# Minibinder variants against dTDP-4-dehydrorhamnose 3,5-epimerase

The target is dTDP-4-dehydrorhamnose 3,5-epimerase.

Target sequence: MIDGVVLKVLTVHADDRGLLMEVIRDDEPVFKSVKQTTFTIALPGVIKAFHWHKRQWDVWFFSSGMAQVVLYDLREGSPTSGRTEVFYMGERRPAVLAIPPGVAHGYRVLGSAPATLLYHTTEHYDPADPDEERIAFDDPRIGFDWRTKNG

Starting binder: GELSLEELDRREREAEEAVVERLDDQEDRVIQQVARQYQALMEAAEEAGGEDAEAQLADLRRQQEFVNMFIRAFYSASRPADLRRVRAWFAARR

All structures and rankings here are computed predictions, not laboratory measurements.

## Candidate 1: F66->R

With F66->R, the binder ranks far higher than the starting design. In the binder's second helix, F66 rests against target L19, whereas arginine lies just within reach of target M21, S63 and E91. A positive side chain may suit the neighborhood of acidic E91 better than a ring does. Nearby packing also shifts, with binder F70 trading target V23 for I24 and V96. This candidate becomes the working design.

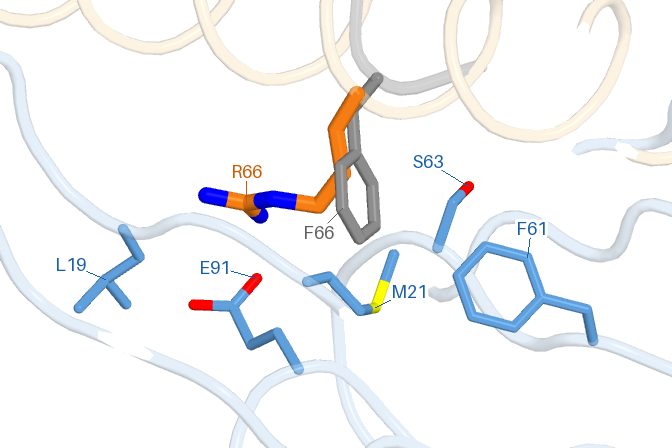
F66->R, with the old side chain gray, the new one orange, and target L19, M21, F61, S63 and E91 blue. These views use one predicted model apiece and draw its polar contacts as dashes; the text follows the consensus of the predictions, so the two can differ.

## Candidate 2: R66->Y

R66->Y ranks far lower than the working design. Arginine's light contacts with target M21, S63 and E91 give way to a complex that cannot be modelled with confidence. Both aromatic residues at this position trail arginine, which suggests that charge or flexibility matters and that a hydroxyl on the ring is no substitute. R66 stays.

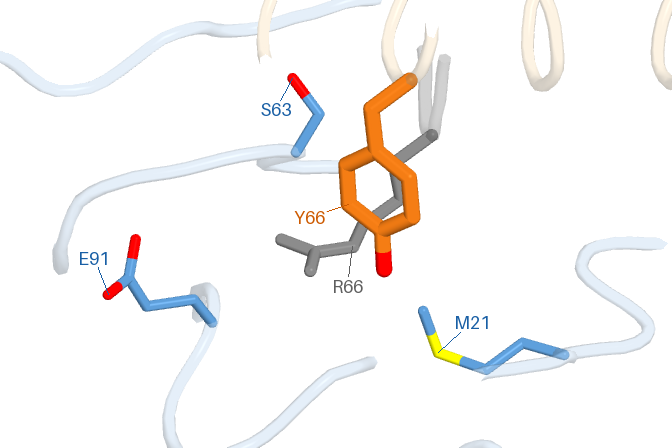
R66->Y beside target M21, S63 and E91.

## Candidate 3: L41->D

The edit L41->D ranks much worse and is dropped. Leucine, in the first helix, makes a hydrophobic contact with target I41; with aspartate, the binder has no reliable placement. A likely reason is the cost of stripping water from a carboxylate beside a nonpolar side chain that offers no hydrogen bond in return.

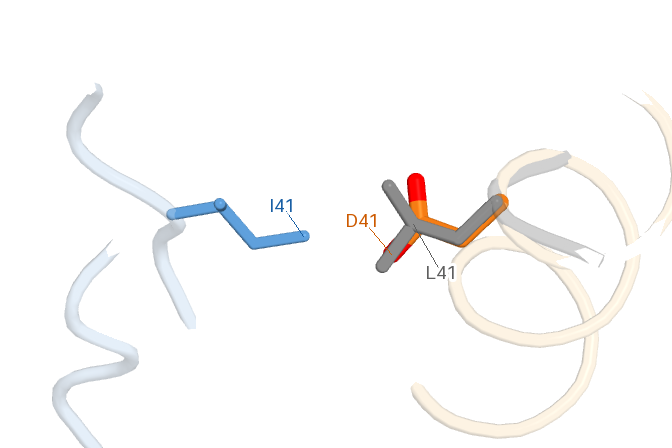
L41->D near target I41, with the variant overlaid on the earlier design's pose.

## Candidate 4: Q26->W/Q37->W

Together, Q26->W/Q37->W rank far lower. In the first helix, Q26 hydrogen-bonds to the backbone of target K35, while Q37 bonds to the backbone of target F39 and lies against F39 and I41. The tryptophans keep neither bond: W26 only grazes K35, and W37 retains just the packing with F39. Bulky rings may fit this edge poorly, but neither edit can be blamed alone, and neither is kept.

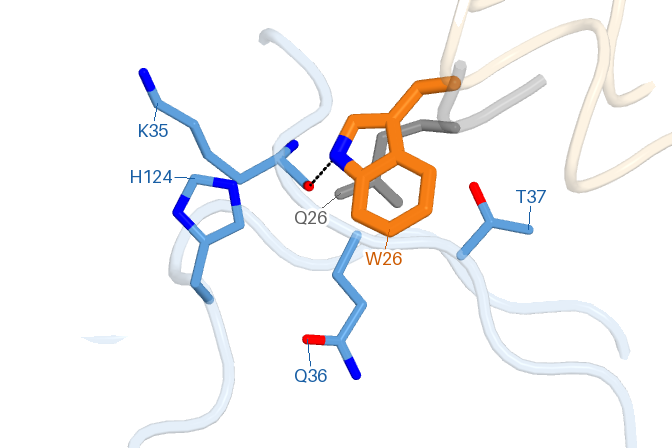
Q26->W with target K35, Q36, T37 and H124.

## Candidate 5: I71->F

I71->F also ranks far worse. Isoleucine in the second helix sits against target L118, a strand residue, and the phenylalanine variant yields no trustworthy arrangement of the two chains. Both side chains are hydrophobic, so the trouble is probably shape, with too little room for a ring between helix and sheet. The working design retains I71.

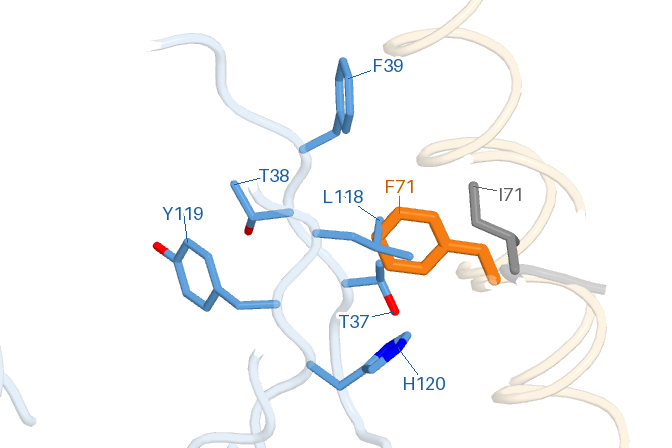
I71->F overlaid on the earlier design's pose, among target residues including T37, F39, L118 and H120.

## Candidate 6: Q26->G

On its own, Q26->G ranks much lower and is set aside. The hydrogen bond to the backbone of target K35 disappears, and glycine makes no lasting contact in its place. Farther away, binder F70 loses target I24 and binder S78 loses target F31. The missing bond is one possible cause, but glycine also tends to loosen helices, and this edit cannot separate the two effects.

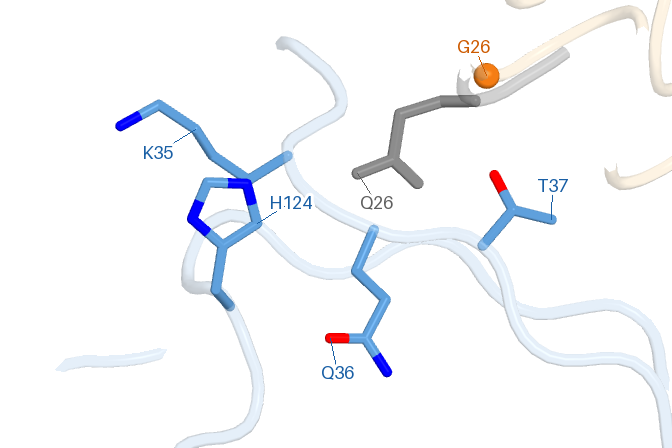
Q26->G alongside target K35, Q36, T37 and H124.

## Candidate 7: S78->V

The S78->V candidate ranks lower, so serine remains. Valine keeps this second-helix position against target F31 and adds target V34. Other contacts fall away, however: binder F70, A73 and Y75 lose their packing with target I24, V23 and V34, respectively. The branched side chain may gain its local contact by nudging the rest of the helix out of place.

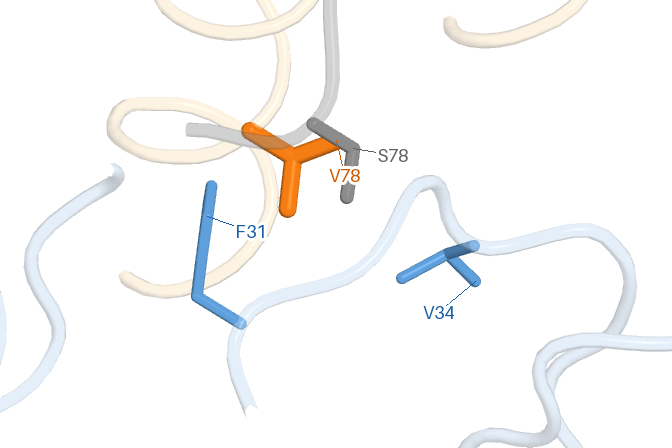
S78->V next to target F31 and V34.

## Candidate 8: P80->K/R85->M

The pair P80->K/R85->M ranks higher, and both edits enter the working design. Position 80, in the second helix, only brushes target D26 as either proline or lysine. R85 lightly touches target S33, while methionine finds no consistent partner. These contacts do not explain the gain. Replacing proline could ease strain in the helix, although this comparison alone cannot credit either edit.

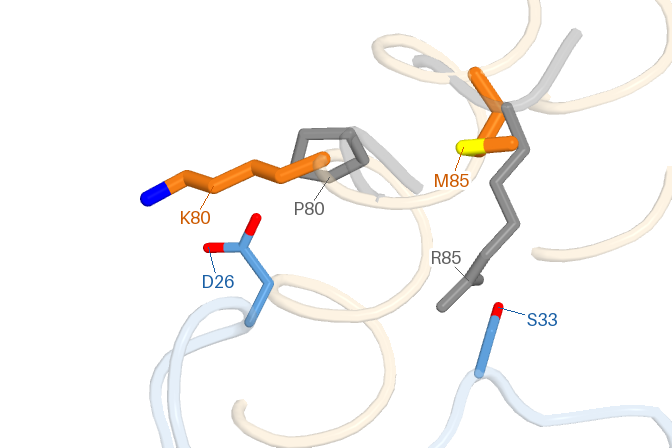
P80->K/R85->M with target D26 and S33.

## Candidate 9: M85->R

The reversal M85->R ranks about the same. Where methionine has no stable contact, arginine brings its positive charge near that of target K35, evidently at little net cost. Since undoing this edit preserves the advantage, P80->K is the likelier source of the preceding gain. The working design keeps M85.

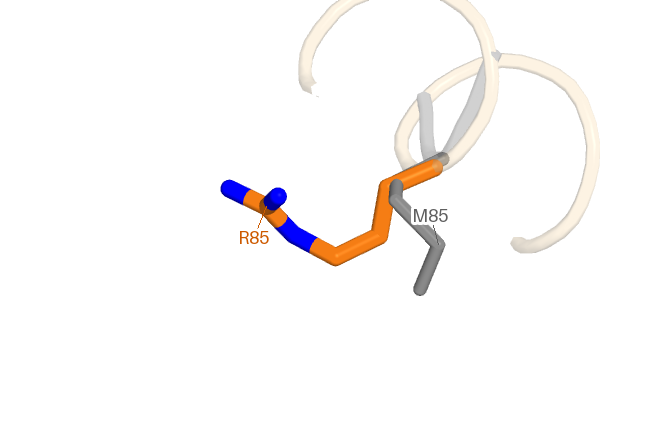
M85->R, with no target residue near enough to be drawn.

## Candidate 10: Q63->T/D82->S

With Q63->T/D82->S, the design ranks far worse, and both edits are discarded. Binder Q63 and D82, well apart along the second helix, hydrogen-bond to target S64 and S33, respectively. The variant's position on the target is uncertain. Threonine and serine are still polar but may be too short to reach those partners; their separate effects are unknown.

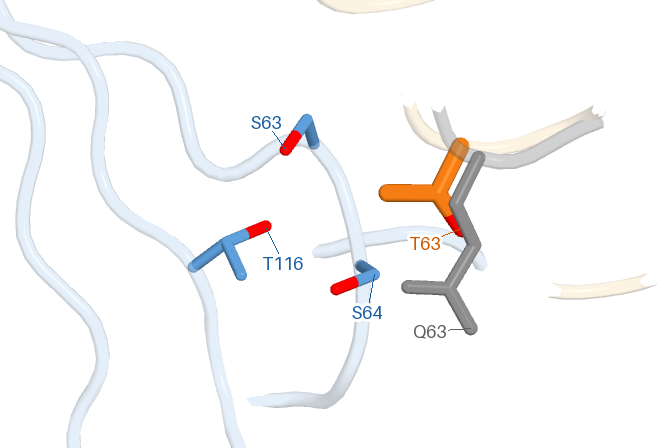
Q63->T near target S63, S64 and T116.

## Candidate 11: Y75->R/S78->M

Y75->R/S78->M ranks much lower. Binder Y75 lies against target V34 and T37 and hydrogen-bonds to T37, whereas arginine holds no persistent contact. Methionine at 78 turns glancing contacts with target F31, S33 and V34 into real packing. Losing tyrosine's ring and hydroxyl plausibly outweighs that addition, though methionine could itself crowd the interface. Neither edit is carried forward.

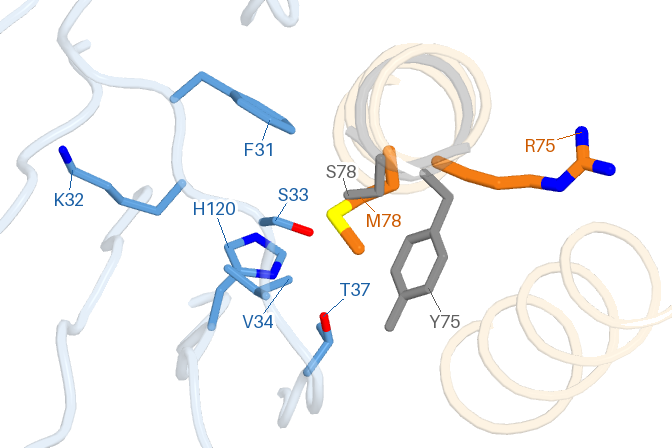
Y75->R/S78->M among target F31, K32, S33, V34, T37 and H120.

## Candidate 12: F70->A

F70->A ranks better and joins the working design. Phenylalanine in the second helix touches target I24, F61, V96, L118 and H120, while alanine reaches only V23 and F61. Its neighbors gain, however: binder R66 forms a salt bridge with target E91, and binder F74 picks up target V23 and F61 while releasing F31. The smaller side chain may let the helix settle more favorably, so a residue with extensive contacts is not necessarily the best fit.

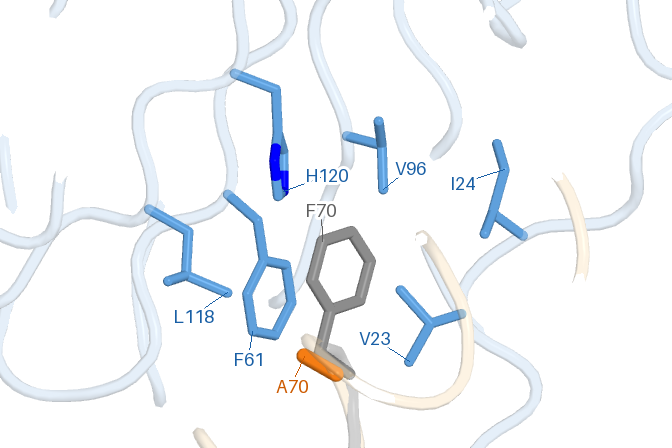
F70->A surrounded by target V23, I24, F61, V96, L118 and H120.

## Candidate 13: V34->W

The binder edit V34->W ranks far lower and is not kept. Valine in the first helix leans on target F39, and with tryptophan no dependable binding arrangement emerges. An aromatic partner does not guarantee room for another ring, and the large indole probably overfills the space beside F39.

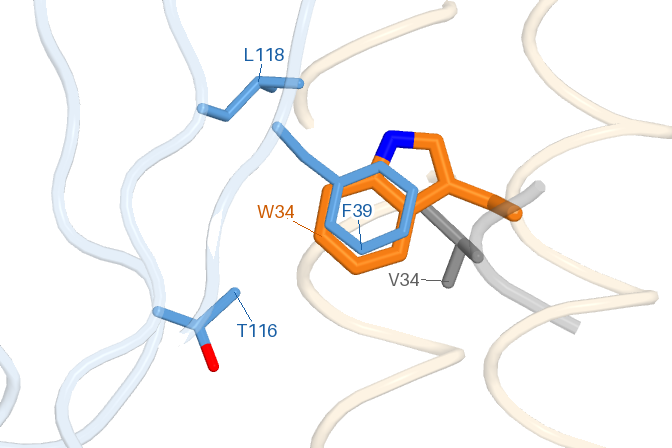
Binder V34->W with target F39, T116 and L118.

## Candidate 14: R22->W/Q26->D

Combining R22->W/Q26->D gives a design that ranks far worse. Beforehand, binder R22 sits near the like charge of target K35, and binder Q26 skims target K35, Q36 and T37. Afterward, the binder cannot be placed confidently, even though a possible repulsion is gone. Tryptophan's bulk or aspartate's low helix propensity could be responsible, but the contacts do not settle it. Both edits are dropped.

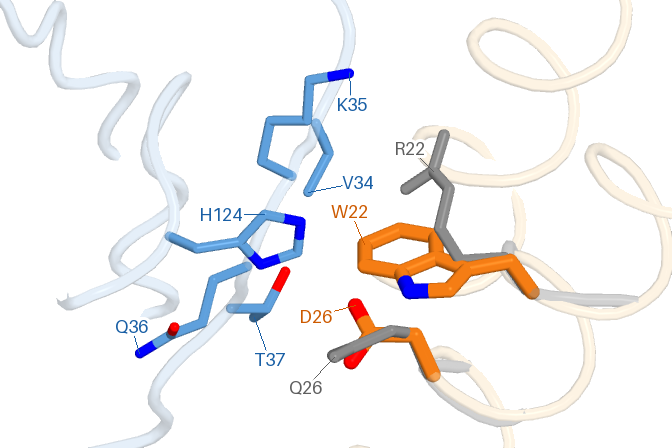
R22->W/Q26->D overlaid on the earlier design's pose, with target V34, K35, Q36, T37 and H124.

## Candidate 15: Q26->S

Q26->S leaves the ranking essentially unchanged, and glutamine stays. Its faint contacts with target K35, Q36 and T37 shrink to a faint contact with K35, and binder F74 loses target F61. A long side chain therefore seems unnecessary here. Glycine's poor showing may owe more to backbone flexibility, although it comes from an earlier working design.

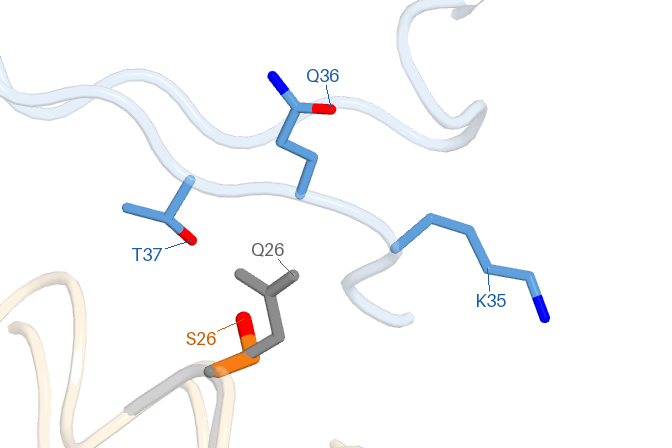
Q26->S beside target K35, Q36 and T37.

## Candidate 16: F74->H

With F74->H, the binder ranks much worse. F74 projects from the second helix into a largely hydrophobic patch formed by target V23, I24, V34, V59, F61, V96 and H120. The histidine variant has no well-defined position on the target. Its smaller, more polar ring probably fills this patch less well and is costlier to bury. F74 is retained.

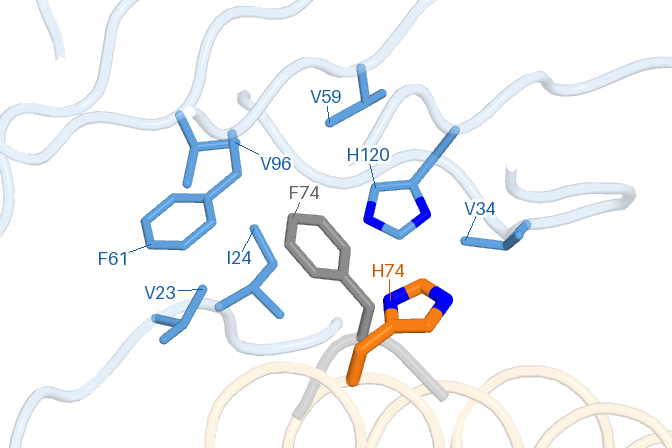
F74->H overlaid on the earlier design's pose, amid target V23, I24, V34, V59, F61, V96 and H120.

## Candidate 17: Q26->N

Q26->N ranks roughly level with the working design. Asparagine hydrogen-bonds to the backbone of target K35, where glutamine now makes only light contact. A bond at the rim of an interface may simply replace one to water, which would explain the lack of benefit. The edit is not adopted.

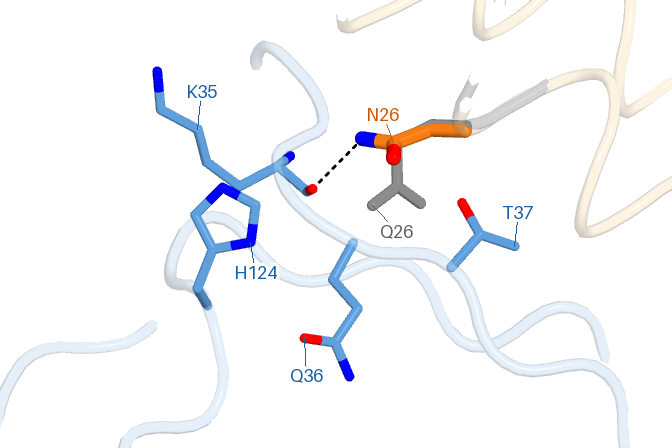
Q26->N with target K35, Q36, T37 and H124.

## The resulting design

The best design of the series carries F66->R/F70->A/P80->K/R85->M. It ranks far higher than the start, and its interface is predicted with confidence.

Final binder: GELSLEELDRREREAEEAVVERLDDQEDRVIQQVARQYQALMEAAEEAGGEDAEAQLADLRRQQERVNMAIRAFYSASRKADLRMVRAWFAARR

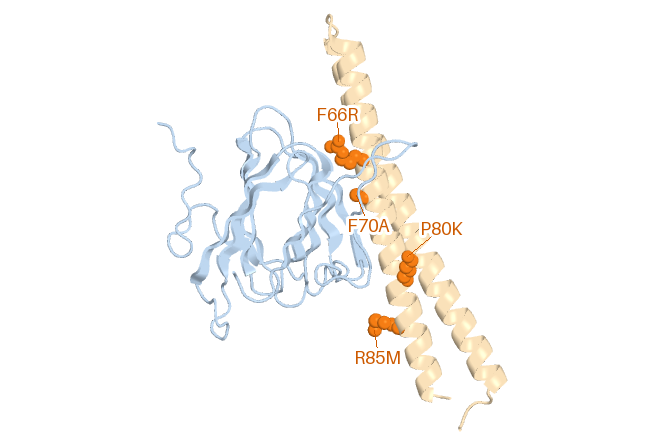
The whole final complex, with the target pale blue, the binder pale orange and side chains that differ from the start as orange spheres.

## What this target wants from a binder

The predictions favor a hydrophobic center on the binder's second helix. F74 occupies the patch around target V59, F61 and V96, I71 meets target L118, and Y75 offers both packing and a hydrogen bond to target T37. Small residues are preferred beside them, with alanine ahead of phenylalanine at 70 and serine ahead of valine at 78.

Around this center, the favored design has polar side chains long enough to reach their partners. Binder R66 and R84 form salt bridges with target E91 and D26, while binder Q63 and D82 hydrogen-bond to target S64 and S33. Of these positions, only 66 is tested alone. Lysine appears preferable to proline at binder position 80, and 85 accepts methionine or arginine.

On the first helix, the predictions favor modest aliphatic side chains at 34 and 41, near target F39 and I41, with binder Q37 lying against both of those target residues. Binder position 26 tolerates glutamine, serine or asparagine.

The binder edits to avoid, by these predictions, are aromatic rings at 66, bulky rings at 34 and 71, aspartate at 41, histidine at 74 and glycine at 26. Overall, a close fit of both helices appears to count for more than added contact at any one position.